A nanobody against a Bacteroides MutS-like N-terminal domain

A lysine on a loop of the target was the most distinctive residue of this site, with two acidic nanobody side chains reaching for it. The target was a Bacteroides DNA mismatch repair protein MutS-like N-terminal domain-containing protein. All structures and binding outcomes here were computed, and none came from an assay.

Target: MIELFDNLKNIYPDKIILLRIDNYYELYREDAKRASGVLHINALTRIVNDEDISVIRFHMQDLSRNLEKLVRGGLKVAIYDDKL

Starting nanobody: QVQLVETGGGLVQAGGSLRLSCAASGRTSGISFVAWFRQAPGTEREFVALILRSGSTFYADSVKGRFVISRDNDKNMAYLQMNSLKSEDTAIYYCGADLDKRGDVLIFDESEFYWGQGTQVTVSS

This is the structural model for those sequences.
Amino acid sequence: MIELFDNLKNIYPDKIILLRIDNYYELYREDAKRASGVLHINALTRIVNDEDISVIRFHMQDLSRNLEKLVRGGLKVAIYDDKL
Amino acid sequence: QVQLVETGGGLVQAGGSLRLSCAASGRTSGISFVAWFRQAPGTEREFVALILRSGSTFYADSVKGRFVISRDNDKNMAYLQMNSLKSEDTAIYYCGADLDKRGDVLIFDESEFYWGQGTQVTVSS
């Protein structure tokens, strides 16, 4: 998933990337740090290939509320979810 | 490209209902979603609701349970049913649409939307 995230950031460098993982949405790296302040969700650290990566995740049922907060915070959002 | 026209605005008493319509014309087959935003005087435009091509819906917390977004694919129409209206709902309501080029990524970026001209909703106490 981090490779997919990095590819999407190259395509949409000005947008916050939300990735659908099972029943959750995840944000990574600087997107996670920026979203942490807007959503009031603490970022966690995940180790991928010996790299510490900031991660936020939230359940898909909260997408509408969290999307509103991100947009009201002035952020542009790209959501990767083939089920939407 | 794509043109959007809102109708159904007007004056309504608090507690009342209105139904807004958004008619899309032009190259409508590329529309990934239709959304409603609103703007009250002296404020920034704010998200209200959206409906995806799939039929999935999303709502701002301030309208959840009171507003219902729907669509009619055959008519290229989207609707916003507004119930239990409050004075705080007074605003110009805009429909917006995004064209999805990928099919697996939804882009929520207001600067890239097609917008209608807006319709005024006024809720009197």
């Amino acid at each position: 998933m981090i490779e997919l995230f990095d590819n999407l950031k190259n395509i949409y460098p000005d947008k916050i990337i939300l990735l659908r993982i099972d029943n959750y949405y995840e944000l990574y790296r600087e997107d996670a740090k920026r979203a942490s302040g807007v959503l009031h969700i603490n970022a966690l650290t995940r180790i991928v290939n010996d790299e510490d990566i900031s991660v936020i995740r939230f359940h898909m049922q909260d997408l509408s509320r969290n999307l509103e907060k991100l947009v009201r915070g002035g952020l542009k959002v790209a959501i990767y979810d083939d089920k939407l | 490209q794509v043109q959007l026209v809102e109708t159904g605005g007007g004056l309504v008493q608090a507690g009342g209902s209105l139904r807004l319509s958004c008619a899309a014309s032009g190259r409508t087959s590329g529309i990934s979603f239709v959304a409603w935003f609103r703007q009250a005087p002296g404020t920034e435009r704010e998200f209200v609701a959206l409906i995806l091509r799939s039929g999935s819906t999303f709502y701002a917390d301030s309208v959840k349970g009171r507003f219902v977004i729907s669509r009619d694919n055959d008519k290229n129409m989207a609707y916003l049913q507004m119930n239990s209206l409050k004075s705080e709902d007074t605003a110009i309501y805009y429909c917006g649409a995004d064209l999805d080029k990928r099919g697996d990524v939804l882009i929520f970026d207001e600067s890239e939307f097609y917008w209608g001209q807006g319709t005024q909703v006024t809720v009197s106490s």

Numbering runs sequentially along each chain, with no antibody scheme. The lysine, target K15, formed salt bridges with binder D109 and E112. CDR3 ran alongside a target strand, binder residues 104, 106 and 108 making backbone hydrogen bonds with D81, I79 and V77. CDR2 touched target L63, S64 and L84. Each mutant was built on the current lead and compared with it.

By the model's reckoning, S54H/D109N was a far weaker binder than the starting design. It had no reliable pose. Binder S54 had only grazed target L84, whereas D109 had paired with target K15 and K76, so the lost charge was the likelier culprit.

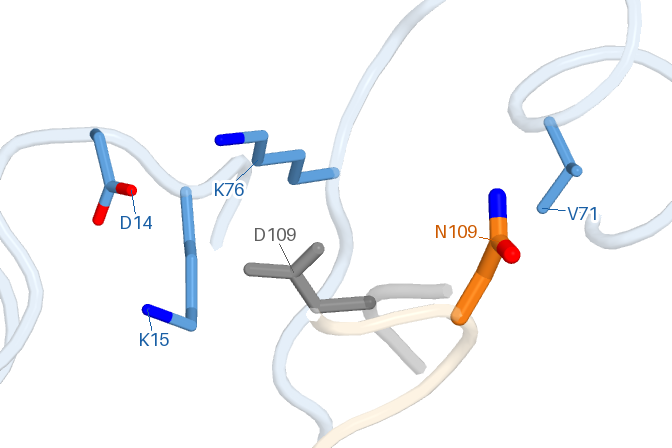
D109N near target D14, K15 and K76, with the old side chain gray, the new one orange and target residues blue. Dashes in these pictures mark polar contacts in a single prediction; the discussion ignores those that don't recur across predictions.

With F108L/E112N, the complex was expected to be far less stable. No convincing pose emerged. Binder F108 had rested on target L67 and E112 had paired with K15, so lost packing, lost charge or both could have been responsible.

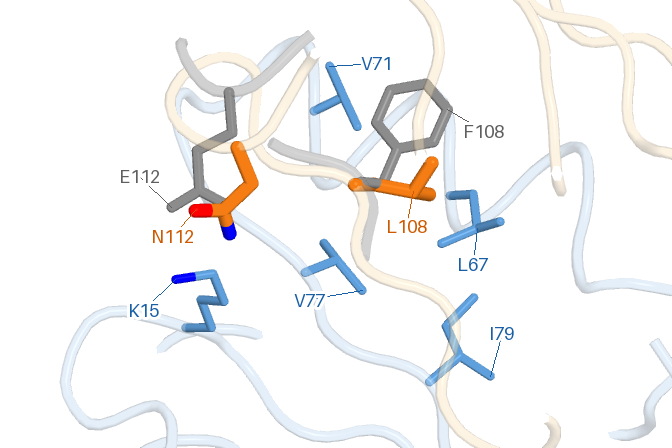
F108L/E112N with target K15, L67, V71 and V77.

S54W/D104L/V105M compromised predicted affinity. The model could not place this mutant confidently. Binder D104 had lain against target Y80 and D82, and V105 against Y12 and Y80; three larger side chains may have crowded the interface.

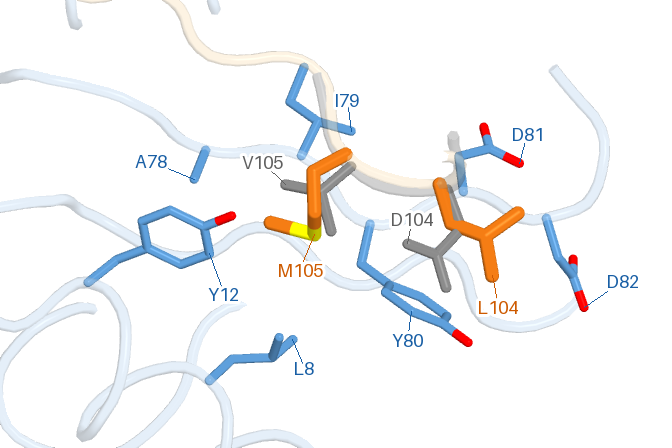
D104L/V105M with target Y12, Y80, D81 and D82.

The predicted effect of S56V/G103P was stronger binding, and this mutant became the current lead. Neither position touched the target steadily before or after, and binder R102 and V105 lost their packing on target Y12 and Y80, respectively. Contacts did not explain the gain, though proline may have stiffened CDR3 usefully.

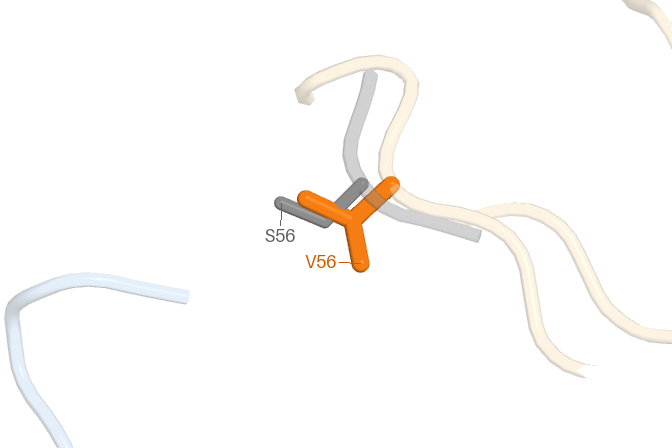
S56V, with no target residue close enough to draw.

D104N/L106I/D109G was modelled as a far weaker binder than the current lead. Its pose was unresolved. Glycine gave up the salt bridges to target K15 and K76, while the other mutations altered residues hydrogen-bonded to target D81 and I79, so the blame could not be assigned.

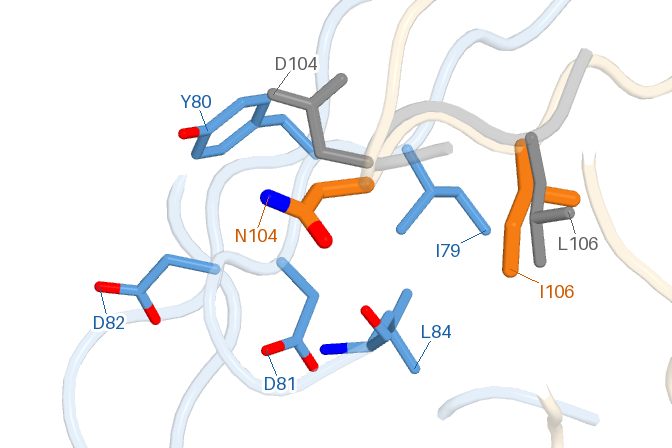
D104N/L106I with target I79, Y80, D81 and L84.

D104A/I107Q made the computed complex less stable. Binder A104 kept the backbone bond to target D81 and packed against Y80 and D82. Q107 still met target Y12 and K15 but lost A78, and a polar amide may have suited that largely nonpolar patch poorly.

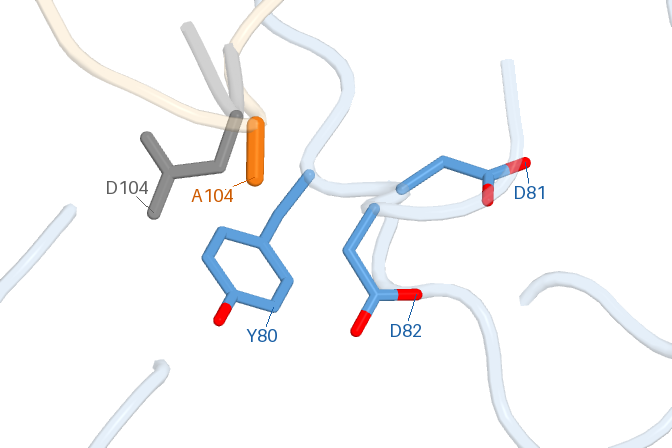
D104A with target Y80, D81 and D82.

L52Y/E112D severely compromised predicted affinity. Binder Y52 packed against target L84 as leucine had, but D112, a methylene shorter than glutamate, hardly reached target K15. The missing salt bridge was a plausible cause, suggesting that reach mattered as well as charge.

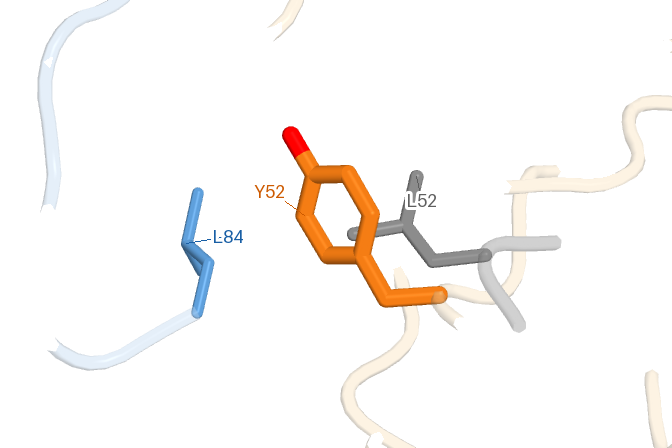
L52Y with target L84.

Binding was predicted to strengthen with D104G/I107V, and this became the current lead. Binder G104 gave up packing on target Y80 but kept the backbone bond to D81, and V107 held Y12 and K15 while losing A78. Binder R102 gained contact with target I11, and D109 packed against K15. Removing an acid beside target D81 and D82 may have eased repulsion.

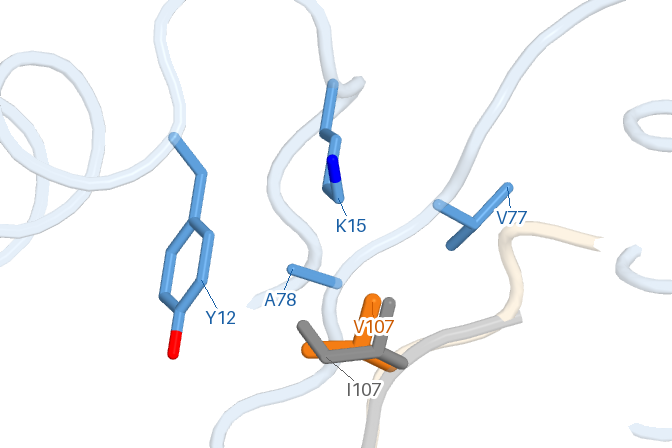
I107V with target Y12, K15, V77 and A78.

By the model's reckoning, L52T/S54R/F58L was a stronger binder, and it took over as the current lead. Where serine had scarcely touched, binder R54 packed against target K83 and L84 and hydrogen-bonded to the D82 backbone. T52 kept target L84, L58 kept L63 and S64, and binder V56 now reached L84 too. Arginine's reach was an attractive explanation, though it was not tested alone.

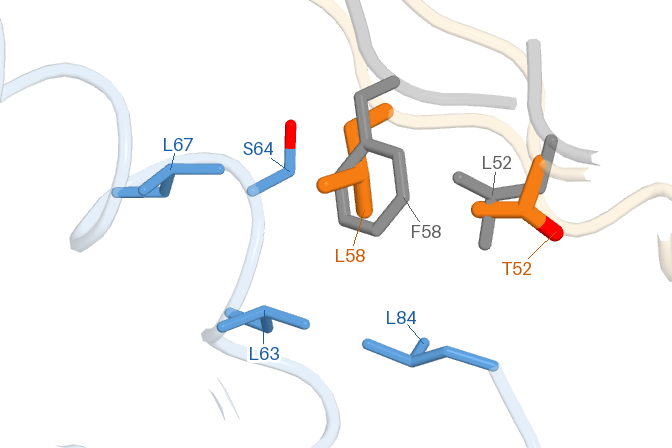
L52T/F58L with target L63, S64 and L84.

With G104Q/V107G, the complex was expected to be much less stable. Binder Q104 added packing on target Y80 and D82, but G107 lost Y12 and K15, and binder D109 lost its salt bridge to K15. Valine may have helped hold that lysine in position.

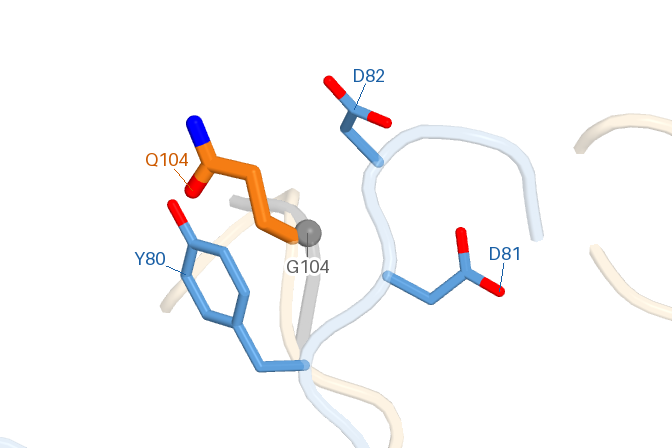
G104Q with target Y80, D81 and D82.

G104W/D109Y cut predicted affinity sharply. No trustworthy pose remained. Tryptophan put a large ring where glycine had bonded to target D81, and tyrosine removed the charge facing K15 and K76; either could have been disruptive.

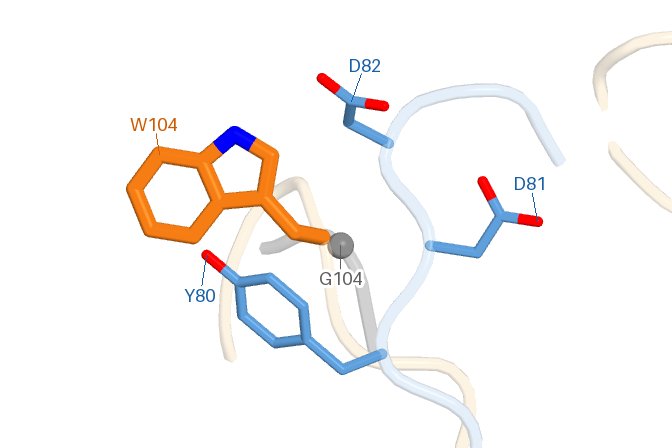
G104W with target Y80, D81 and D82.

R102L/E110I was expected to leave binding neither stronger nor weaker, and the current lead stayed. Binder L102 kept target I11 but lost Y12, and position 110 gave up only a glancing touch on V71. Binder E46 also lost its salt bridge to target R72, with no evident net cost.

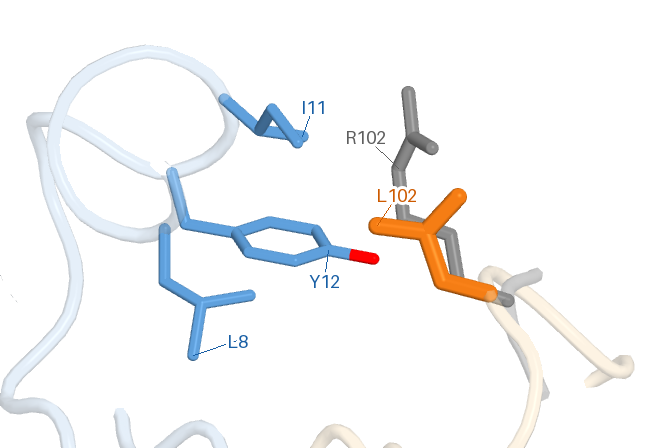
R102L with target L8, I11 and Y12.

G104W/V105I/D109R was modelled as a far weaker binder. It had no dependable pose. Arginine put positive charge where aspartate had paired with target K15 and K76, which would be expected to repel, although the added bulk near target D81 and Y12 may have contributed.

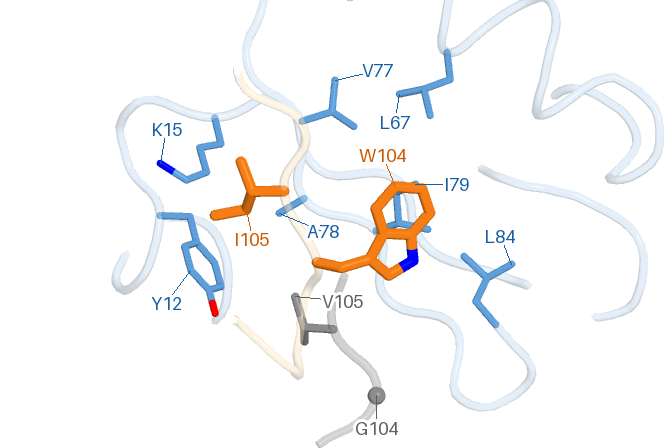
G104W/V105I laid onto the earlier design's pose, with target Y12, A78 and I79.

R102L/F108I made the computed complex more stable and became the current lead. Binder L102 again touched target I11 without Y12. I108 lost target V71 but kept L67 and the backbone bond to V77, and binder V107 regained A78. Since R102L had appeared in a neutral mutant, F108I was the likelier contributor, perhaps because branched side chains favor strand geometry.

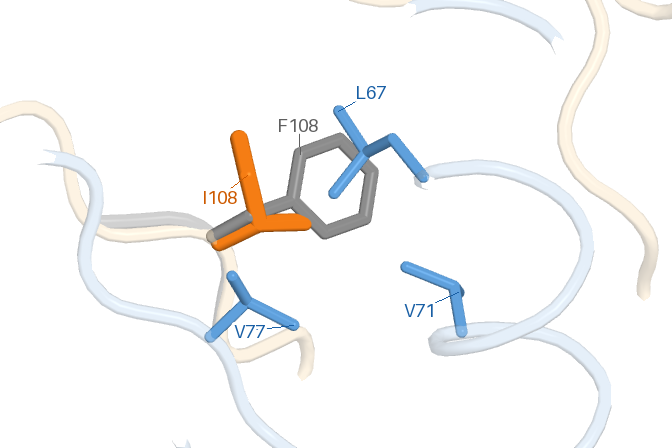
F108I with target L67, V71 and V77.

T52L/R54S/V56R badly compromised predicted affinity. All three positions still touched target L84, but binder S54 only just did so and lost K83, while R56 came close to target R20. Lost packing and repulsion between the arginines could both have hurt.

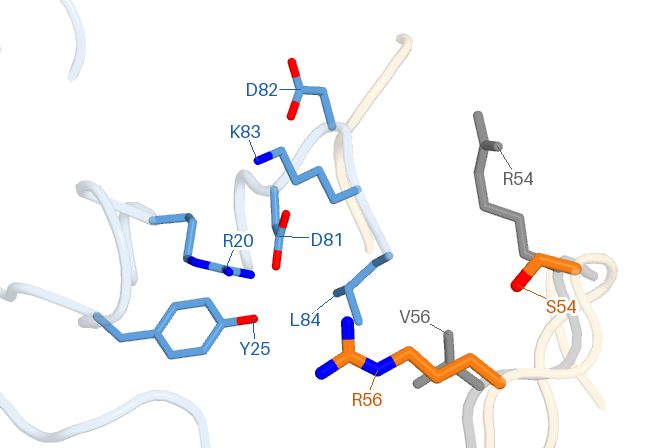
R54S/V56R with target R20, K83 and L84.

The predicted effect of R54I/Y59F was much weaker binding. Binder I54 kept target L84 but lost K83, while F59 preserved the backbone hydrogen bond to S64. Binder F47 and V107 also lost target E68 and A78, respectively. This again pointed to the value of arginine's reach, though the missing tyrosine hydroxyl could have mattered.

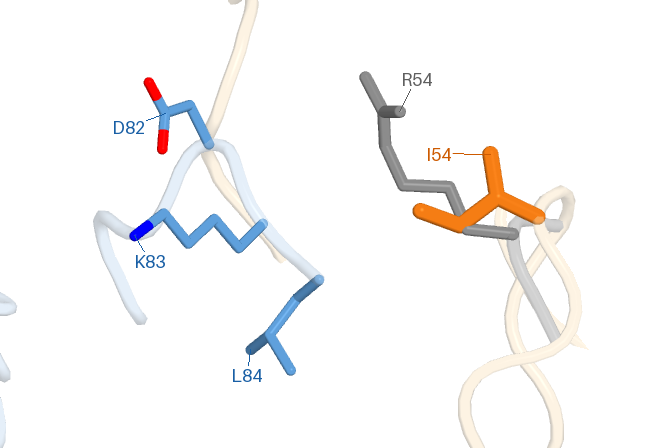
R54I with target D82, K83 and L84.

By the model's reckoning, G104D/D109T was a far weaker binder. It could not be placed reliably. Earlier leads had held a pose with aspartate at binder 104, so suspicion fell mainly on threonine, which could not replace the salt bridges to target K15 and K76.

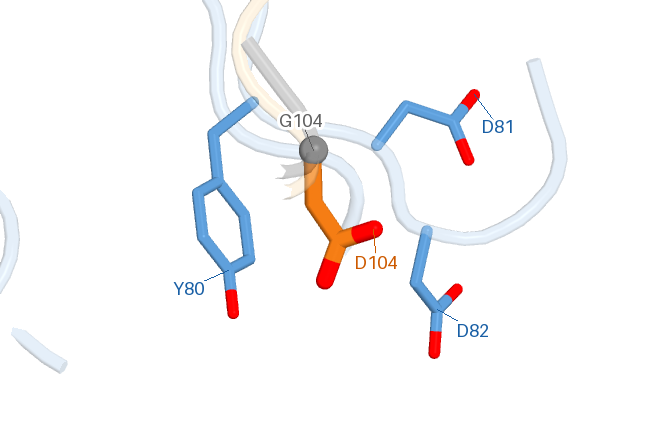
G104D with target Y80, D81 and D82.

With L58Q/G104K/V107L, the complex was expected to be far less stable. No clear pose was found. The mutations put a polar group against target L63, a long side chain beside D81 and a differently branched one against Y12, K15 and A78, and their effects could not be separated.

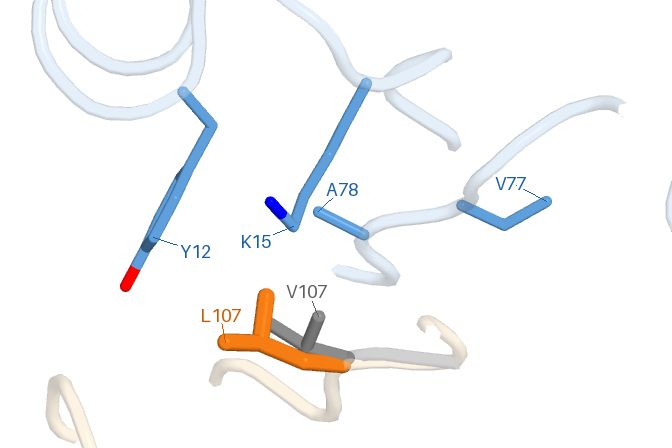
V107L with target Y12, K15, V77 and A78.

The best design was therefore the lead established by R102L/F108I, carrying L52T/S54R/S56V/F58L in CDR2 and R102L/G103P/D104G/I107V/F108I in CDR3. It was predicted to bind far better than the starting nanobody, with a confidently modelled interface.

Final nanobody: QVQLVETGGGLVQAGGSLRLSCAASGRTSGISFVAWFRQAPGTEREFVALITRRGVTLYADSVKGRFVISRDNDKNMAYLQMNSLKSEDTAIYYCGADLDKLPGVLVIDESEFYWGQGTQVTVSS

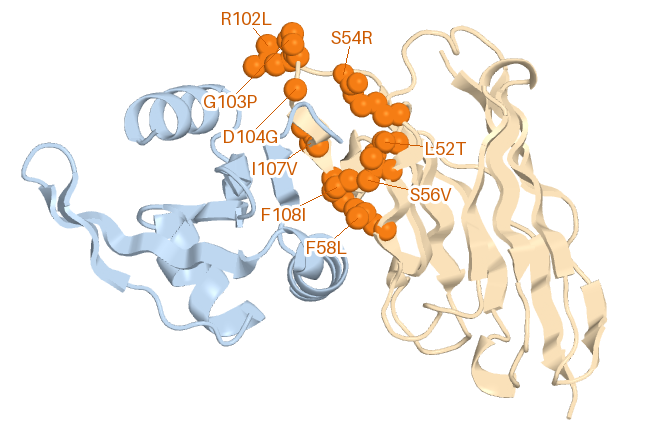
The final complex, with the target pale blue, the binder pale orange and side chains that differ from the start as orange spheres.

The predictions favored a binder whose CDR3 backbone paired with target V77, I79 and D81. Along that stretch they favored glycine at binder 104, valine at 105 and 107 against target Y12, and isoleucine at 108 against L67. They also favored aspartate at 109 for target K15 and K76, and the full length of glutamate at 112 for K15. Every mutant that changed either acid fared far worse, although each carried other mutations.

In CDR2, the predictions favored threonine at 52 and valine at 56 around target L84, arginine at 54 reaching K83, and leucine at 58 against L63. In the binder's framework, E46 and D61 supplied acids for target R72 and R65. The predictions argued against bulk at binder 104, a polar or absent side chain at 107, positive charge at 56 near target R20, and above all the loss of the acids around K15.